The starting design was an antibody Fv that sat against a helical face of a bacterial zinc transporter.

Starting design: VH: EVQLQQPGPVLVKPGPSVKISCKASGFTFTDYDMHWVKQSHGKSLEWIGLVYPSDGIAYYNQQFKGKATLTVDTSSSTAYMDLNSLTSEDSAVYYCTRLNALLGLFDVWGTGTTVTVSS VL: QIVLTQSPALMAASPGEKVTITCSVSSSDIGNLLHWYQQKSETSPKPWIYGISNLASGVPVRFSGSGSGTSYSLTISSMEAEDAATYYCQQTLRRPFTFGGGTKLEIK

Target: MTNHEHSHNHDHSHSHTHEHSHEHSHEQGQEMTLEQKLTTLLSHWIGHNDSHKDNYLSWAGKAKDAGLIDMASFLEQAGSLSQEVTQKLEEALKQVKG

Structure prediction before any mutation:
Amino acid sequence: MTNHEHSHNHDHSHSHTHEHSHEHSHEQGQEMTLEQKLTTLLSHWIGHNDSHKDNYLSWAGKAKDAGLIDMASFLEQAGSLSQEVTQKLEEALKQVKG
Amino acid sequence: EVQLQQPGPVLVKPGPSVKISCKASGFTFTDYDMHWVKQSHGKSLEWIGLVYPSDGIAYYNQQFKGKATLTVDTSSSTAYMDLNSLTSEDSAVYYCTRLNALLGLFDVWGTGTTVTVSS
Amino acid sequence: QIVLTQSPALMAASPGEKVTITCSVSSSDIGNLLHWYQQKSETSPKPWIYGISNLASGVPVRFSGSGSGTSYSLTISSMEAEDAATYYCQQTLRRPFTFGGGTKLEIK
């Protein structure tokens, strides 16, 4: 119960003996699990992606006001696609939680 | 060493604005989202918003839209918060802090700037 | 927005006493994105416990964090004078990020 996944599975160390390379305990600050890391990253990505979406839509409005109609249309499409990305990230977040 | 340096206390009158700097050193400025937090009465902590130094996009807590403006200057590794239309309710300590995206944690906090708006 | 309610707001403990402070969260699940900060008088908050139960660098092992769902705790197994401070919980799952109201812990 010792290696990296550890080349081996399973599983965890030990030791000291468990504790192994590990000779330390839960009380020493256990590493985040993959699911915890993914939850954290997904939360961050969702927030950042929504901010990019809002920025594209804001600049689409400015482009439209300046008469740059085709540019505004592409920026609106970028916003719509970004919303779909957010939806997928939210679906992924639901799977990690549960 | 990783630091976020803010100016010392400021005393201002109601009405105008104040701009508070947050100078980063010891890390790559554009790798971290920069956040701002208000601490009222030495107790309550309120999240103001953030700015992404990589592209300058800001996001605001609804309570601070129109009150705070968050910007960055990547050439000087400095984040700024501008507070407008000052009233006594704006008297507080203001912190900048960076988000560690892998931990979801404010892992480094600025030194804090006490703003006192005297009537 | 997600509301965090800390309890108690103020408490005191003698050296060696076990201390538990709690953070109630209005959302039924914030994942692992519940953190604790320690703040001493006239200083900036410091990361103390992150991701529910992970101790920040330099935090003594007498501190622990636990919880799930809507209820989270910071525990000191044996109070020491240097532990006197204000402790804040925070969630960072959803914007706006929110903090608890704080628990001021004093040494008797």
């Amino acid at each position: 119960m010792t290696n990296h996944e550890h080349s081996h599975n399973h599983d965890h160390s030990h030791s000291h003996t468990h504790e192994h390379s590990h000779e330390h305990s839960h009380e020493q600050g256990q590493e985040m699990t993959l699911e915890q890391k993914l939850t954290t990253l997904l939360s961050h990505w969702i927030g950042h992606n929504d901010s990019h979406k809002d920025n594209y839509l804001s600049w689409a409005g400015k482009a439209k006001d300046a008469g740059l109609i085709d540019m505004a249309s592409f920026l609106e499409q970028a916003g719509s696609l970004s919303q779909e990305v957010t939806q997928k990230l939210e679906e992924a977040l639901k799977q990690v939680k549960g | 060493e990783v630091q976020l340096q803010q100016p010392g206390p400021v005393l201002v009158k109601p009405g105008p604005s104040v701009k508070i700097s947050c100078k980063a050193s010891g890390f790559t400025f554009t790798d971290y989202d920069m956040h701002w937090v208000k601490q009222s009465h030495g107790k309550s902590l309120e999240w103001i918003g953030l700015v992404y130094p990589s592209d300058g996009i800001a996001y605001y807590n609804q309570q601070f839209k129109g009150k705070a403006t968050l910007t960055v200057d990547t050439s000087s590794s400095t984040a700024y918060m501008d507070l407008n239309s000052l009233t006594s309710e704006d008297s507080a300590v203001y912190y900048c802090t960076r988000l560690n995206a892998l931990l979801g944690l404010f892992d480094v906090w600025g030194t804090g700037t006490t703003v006192t708006v005297s009537s | 927005q997600i509301v965090l309610t800390q309890s108690p707001a103020l408490m005191a403990a003698s050296p060696g006493e076990k201390v538990t402070i709690t953070c109630s969260v209005s959302s039924s699940d914030i994942g692992n994105l519940l953190h604790w900060y320690q703040q001493k008088s006239e200083t900036s908050p410091k990361p103390w416990i992150y991701g529910i139960s992970n101790l920040a660098s330099g935090v003594p092992v007498r501190f622990s964090g636990s919880g799930s769902g809507t209820s989270y705790s910071l525990t000191i197994s044996s109070m020491e004078a240097e532990d006197a401070a204000t402790y804040y919980c925070q969630q960072t799952l959803r914007r706006p990020f929110t903090f608890g109201g704080g628990t001021k812990l004093e040494i008797k």

Binder residues carry H: (heavy) or L: (light), target residues have no prefix, and numbering is sequential along each chain. All structures and effects came from comparing computed models, not from measurement.

The heavy chain covered Leu41, His44, His48 and the stretch from Ser51 to Asn55. The light chain followed the same helix from Gln36 to Ser51 and formed a salt bridge to Glu90. Each trial was built on and compared with the template, the best design at that point.

## Trial 1

H:p.Gly104Ser and L:p.Leu93Ile replaced a glycine that grazed Thr40 and a leucine whose backbone hydrogen-bonded to Ser43. Engineered into the template, they loosened predicted binding and were dropped. No reliable pose emerged. Lost glycine flexibility or isoleucine's branching near the backbone may have strained a loop.

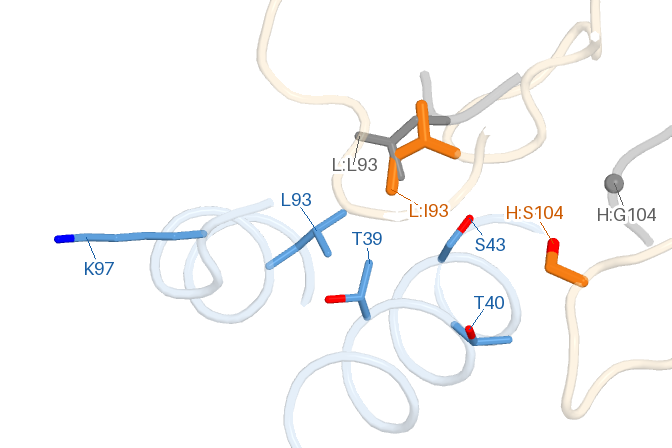
L:p.Leu93Ile and H:p.Gly104Ser (old side chains gray, new orange), with target Thr40, Ser43 and Leu93 in blue. Only one of the repeated predictions is pictured each time, with dashes for its possible hydrogen bonds; the description keeps to bonds found in a majority of the models.

## Trial 2

H:p.Asp55Ala, H:p.Tyr59Thr and L:p.Leu55Tyr replaced residues that, respectively, hydrogen-bonded to His52, brushed Ser51 and had no lasting contact. With these applied, predicted binding was maintained, and the template stood. The pose shifted and the His52 bond vanished, but H:Thr59 and H:Tyr52 hydrogen-bonded to Ser51, H:Asp33 bonded to His48, and L:Tyr55 rested on Gln30. Gains and losses plausibly cancelled.

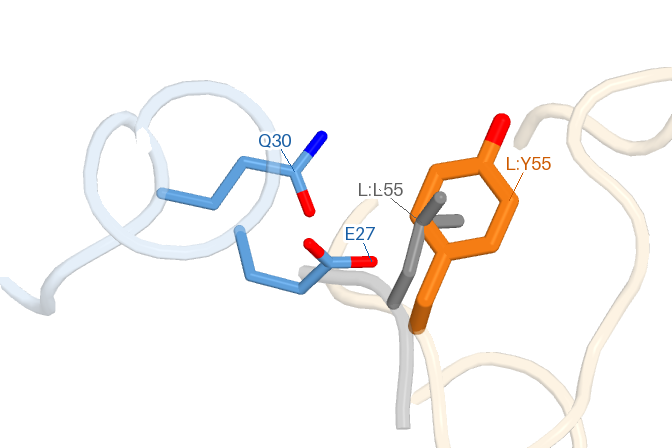
L:p.Leu55Tyr with Glu27 and Gln30.

## Trial 3

L:p.Asp29Glu lengthened an acid that just reached Lys97. It was neutral for modelled binding and was not kept. In a shifted pose, glutamate met Lys97 through packing, a backbone hydrogen bond and a salt bridge. Pairing two flexible, well-hydrated side chains may have cost as much as it returned.

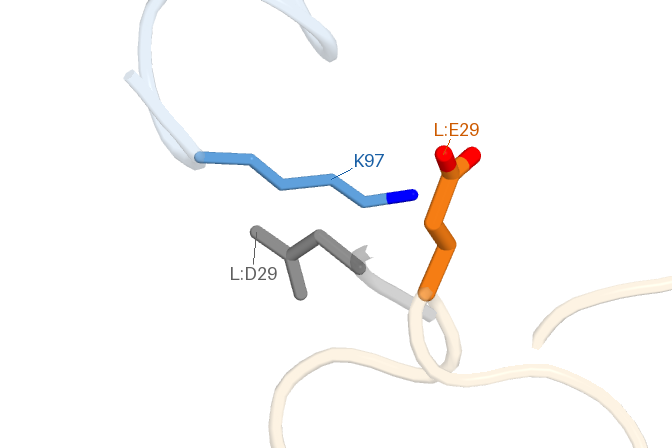
L:p.Asp29Glu with Lys97.

## Trial 4

H:p.Leu99Met altered a CDR-H3 residue lightly touching His44. Predicted affinity was neither gained nor lost, so leucine stayed. The pose moved and H:Asp55 gained a hydrogen bond to His48, but methionine found no consistent partner, suggesting that another nonpolar side chain offered little here.

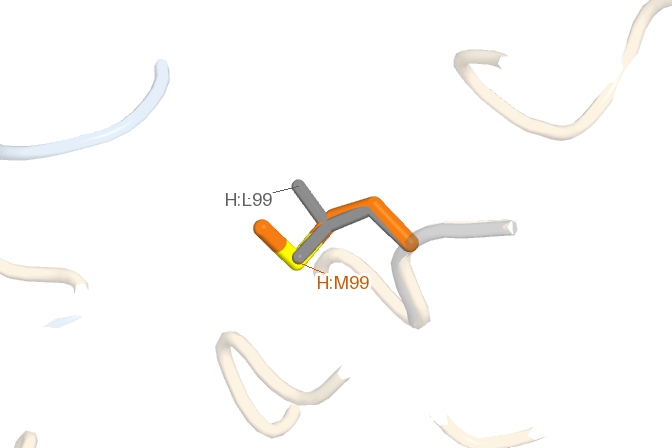
H:p.Leu99Met, with the old binder overlaid on the new pose.

## Trial 5

H:p.Ala101Phe enlarged a residue lying against His44, while L:p.Leu93Glu put a charge where the backbone bonded to Ser43. For predicted binding, the pair was severely detrimental and was discarded. The complex could not be placed with confidence. Phenylalanine may have crowded His44, or glutamate may have been repelled by Glu90.

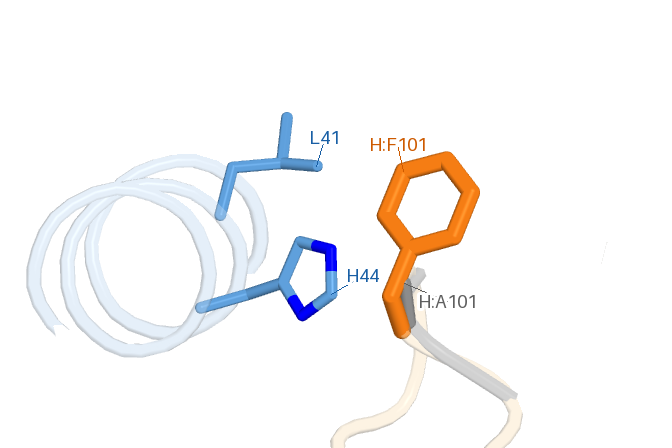
H:p.Ala101Phe on the template's pose, with Leu41 and His44.

## Trial 6

H:p.Tyr52Lys, L:p.Leu55Ile and L:p.Leu93Trp changed the ring against His48, a leucine without stable contacts and a backbone partner of Ser43. Engineered into the template, they greatly loosened predicted binding and were rejected. The pose was uncertain. Lost aromatic packing and tryptophan's bulk were both plausible causes.

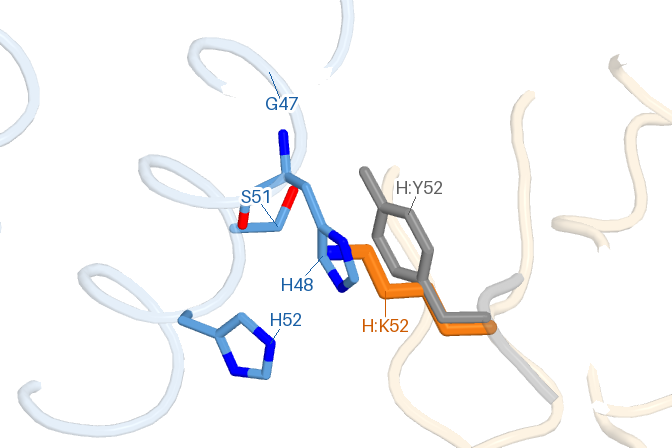
H:p.Tyr52Lys on the template's pose, with His48, Ser51 and His52.

## Trial 7

L:p.Asn32Asp turned an amide resting on Gln36 into an acid. With it applied, predicted binding was reduced, and asparagine was retained. No dependable pose was found. Because the shape hardly changed, the likely problem was charge, perhaps opposed by the target's Glu31 and Glu35.

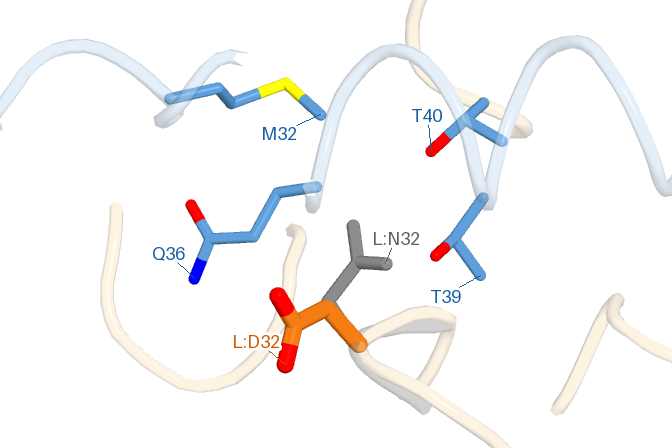
L:p.Asn32Asp on the template's pose, with Met32, Gln36 and Thr39.

## Trial 8

H:p.Leu102Ile, L:p.Leu33Phe and L:p.Arg95Asn replaced leucines against Leu41 and Thr40, and an arginine hydrogen-bonded to Ser51 and the Gly47 backbone. As a result, much predicted affinity was lost, and none was kept. The pose was unresolved. Asparagine was probably too short to reproduce arginine's bonds, though either leucine substitution could have contributed.

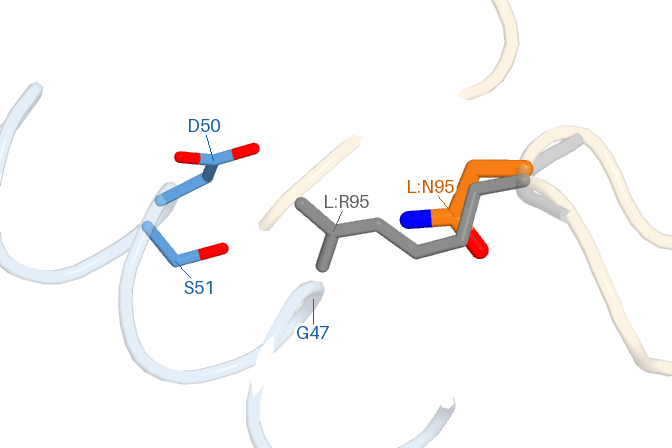
L:p.Arg95Asn on the template's pose, with Gly47, Asp50 and Ser51.

## Trial 9

H:p.Asp33Phe and H:p.Tyr52Ser replaced an acid grazing His44 and the ring against His48. The pair was highly unfavorable for modelled binding and was set aside. No trustworthy pose remained. Serine presumably could not cover His48, and phenylalanine may have fitted poorly beside His44.

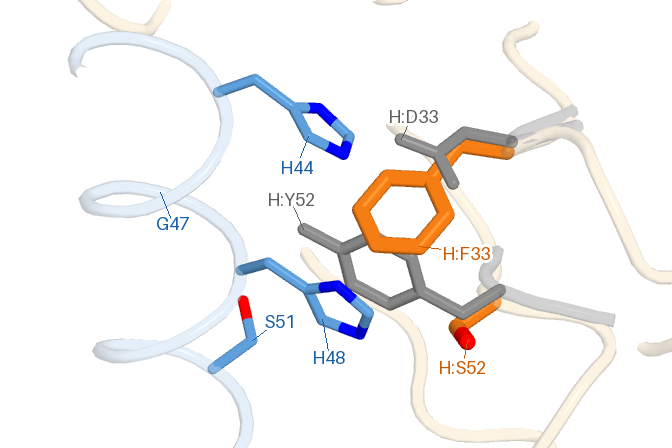
H:p.Asp33Phe and H:p.Tyr52Ser on the template's pose, with His44 and His48.

## Trial 10

H:p.Tyr59Arg changed a CDR-H2 residue that only brushed Ser51. For predicted binding, it was detrimental, so tyrosine stayed. The variant lacked a convincing pose, and so slight an original contact did not explain the loss.

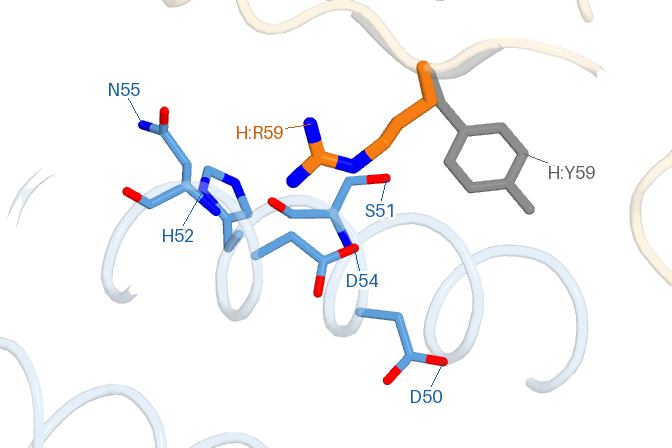
H:p.Tyr59Arg on the template's pose, with Asp50, Ser51 and Asp54.

## Trial 11

H:p.Leu99Arg placed a long, charged side chain where leucine skimmed His44. Engineered into the template, it tightened predicted binding and was carried forward.

Arginine itself only grazed Thr40, Ser43 and His44, but the pose shifted. H:Tyr52 now leaned on His44 and hydrogen-bonded to the His48 backbone, and H:Asp55 also bonded to His48. H:Ile57 lost its packing against Ser51 and Asn55, as did H:Ala101 against His44. The benefit therefore seemed indirect, arising from a better seating of CDR-H2 on the histidines than methionine had produced.

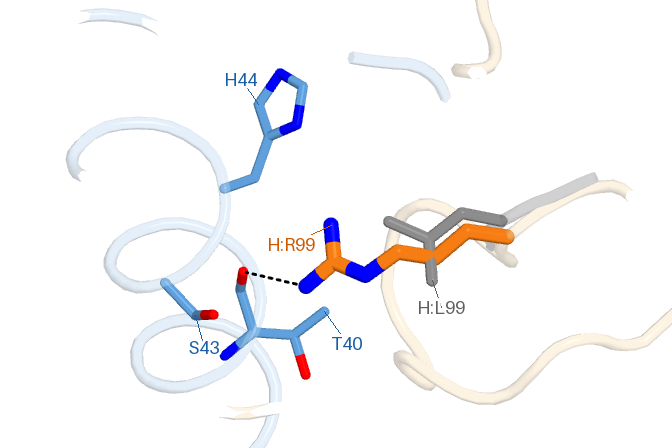
H:p.Leu99Arg in the new pose, with Thr40, Ser43 and His44.

## Trial 12

H:p.Tyr32Glu, H:p.Tyr52Met and H:p.Asp55Thr replaced a tyrosine without lasting contacts, the ring spanning His44 and His48, and the acid bonded to His48 and His52. With these applied, predicted binding was sharply reduced, and the template stood. No pose was reliable, probably because two histidine partners disappeared together.

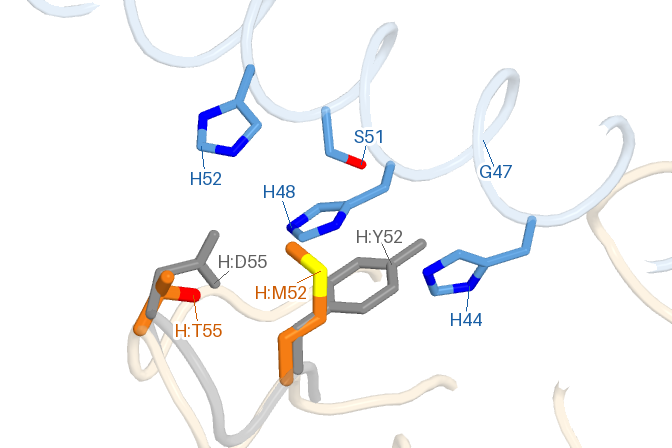
H:p.Tyr52Met and H:p.Asp55Thr on the template's pose, with His44, His48 and His52.

## Trial 13

H:p.Ala101Pro changed a residue that now only skimmed Met1, Thr2, Thr40 and Leu41. It was neutral for predicted binding, leaving the template unchanged. In a shifted pose, proline still brushed Thr40 and Leu41, so the loop apparently tolerated a stiffer backbone.

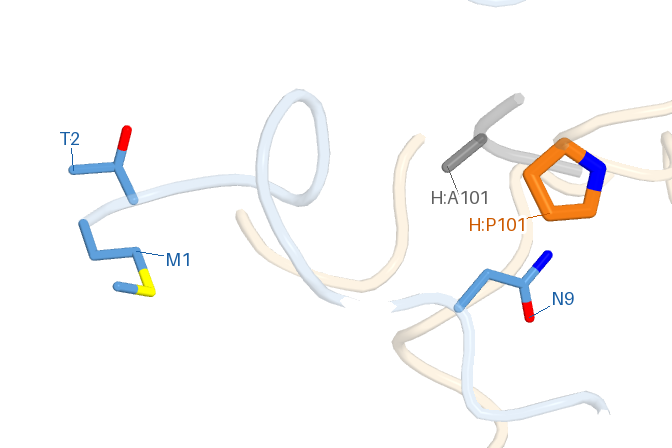
H:p.Ala101Pro with Met1, Thr2 and Asn9.

## Trial 14

H:p.Leu102Met replaced a leucine that lay against Asn3 and Leu41 and made a backbone hydrogen bond to Thr40. Computed affinity was neither gained nor lost, and the template remained. The pose moved, with methionine keeping the Thr40 bond but packing against Lys37, seemingly an even trade of nonpolar contact.

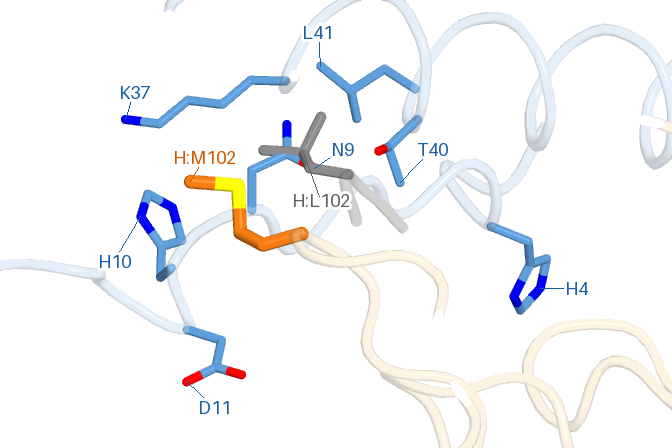
H:p.Leu102Met with Lys37, Thr40 and Leu41.

## Trial 15

H:p.Ala101Pro and H:p.Leu102Met together changed the CDR-H3 segment facing Thr40, Leu41 and the target's N-terminus. For predicted binding, the combination was neutral, and the template was unchanged. Each residue made the same contacts as it had alone, with no sign of cooperation.

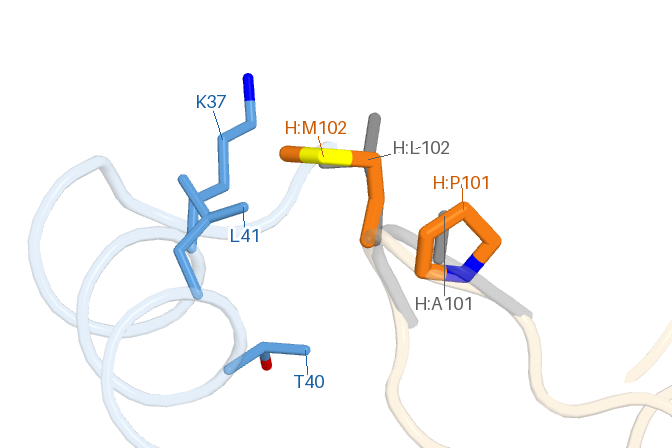
H:p.Leu102Met and H:p.Ala101Pro in the new pose, with Lys37, Thr40 and Leu41.

## Trial 16

H:p.Ala101Pro and H:p.Leu102Met, beside Thr40 and Leu41, were joined by L:p.Asn54Tyr at a CDR-L2 position with no stable contact. Engineered into the template, the three tightened predicted binding, and all were carried forward.

Proline and methionine repeated their earlier contacts. L:Tyr54 spread over Gly29, Glu31, Met32 and Gln36, hydrogen-bonding to Gln36 and the Glu31 backbone. Since the pair alone had been neutral, tyrosine likely supplied the gain, its ring and hydroxyl reaching a surface that asparagine could not.

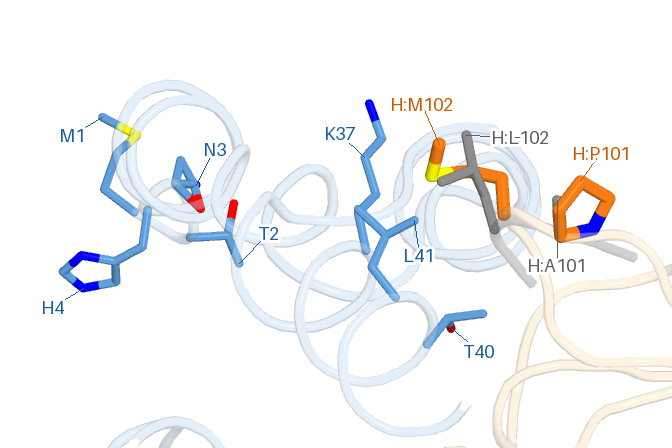
H:p.Leu102Met and H:p.Ala101Pro with Asn3, Lys37, Thr40 and Leu41.

## Trial 17

H:p.Asp33Glu lengthened the acid grazing His44, and H:p.Ile57Leu reshaped a side chain against His52. With both applied, predicted binding was enhanced, and both were kept.

H:Glu33 packed against His44 and hydrogen-bonded to it. H:Arg99, which had by then engaged His44, gave it up and bonded to Ser43. H:Leu57 covered Ser51, His52 and Asn55. Glutamate's extra reach and leucine's different branching could each have helped, but neither was tested alone.

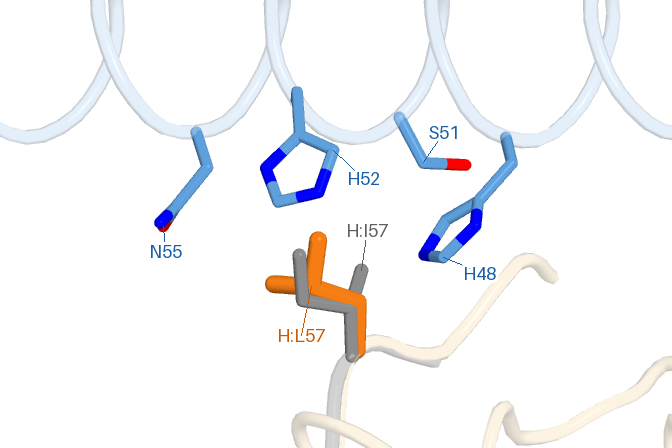
H:p.Ile57Leu in the new pose, with His48, Ser51, His52 and Asn55.

## The resulting design

The best design came from trial 17 and was predicted to bind far better than the start. It carried H:p.Asp33Glu, H:p.Ile57Leu, H:p.Leu99Arg, H:p.Ala101Pro, H:p.Leu102Met and L:p.Asn54Tyr.

Final design: VH: EVQLQQPGPVLVKPGPSVKISCKASGFTFTDYEMHWVKQSHGKSLEWIGLVYPSDGLAYYNQQFKGKATLTVDTSSSTAYMDLNSLTSEDSAVYYCTRRNPMLGLFDVWGTGTTVTVSS VL: QIVLTQSPALMAASPGEKVTITCSVSSSDIGNLLHWYQQKSETSPKPWIYGISYLASGVPVRFSGSGSGTSYSLTISSMEAEDAATYYCQQTLRRPFTFGGGTKLEIK

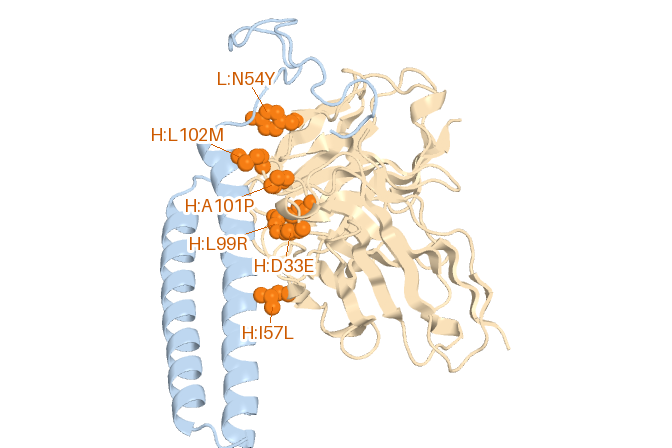
The final complex, with the target pale blue, the binder pale orange and substituted side chains as orange spheres.

## What the predictions favored

The predictions favored meeting the row of His44, His48 and His52 with an aromatic ring (H:Tyr52), acids long enough to hydrogen-bond (H:Glu33, H:Asp55) and an aliphatic neighbor (H:Leu57). Near Ser43, H:Arg99 was preferred to leucine or methionine. Nonpolar residues suited Lys37 and Leu41, where H:Met102 and leucine served about equally. L:Tyr54 extended the interface over Glu31, Met32 and Gln36, with H:Leu103 and L:Tyr50 also against Met32.

The favored designs retained neutral L:Asn32 at Gln36, L:Leu33 at Thr40, backbone bonds from L:Thr92 and L:Leu93 to Ser43, L:Arg94 at Glu90, and L:Arg95 at Gly47 and Ser51.

The clearest substitutions to avoid were L:p.Asn32Asp and H:p.Tyr59Arg, each of which weakened predicted binding alone. Every variant replacing H:Tyr52 or L:Leu93 also fared worse, although always alongside other substitutions.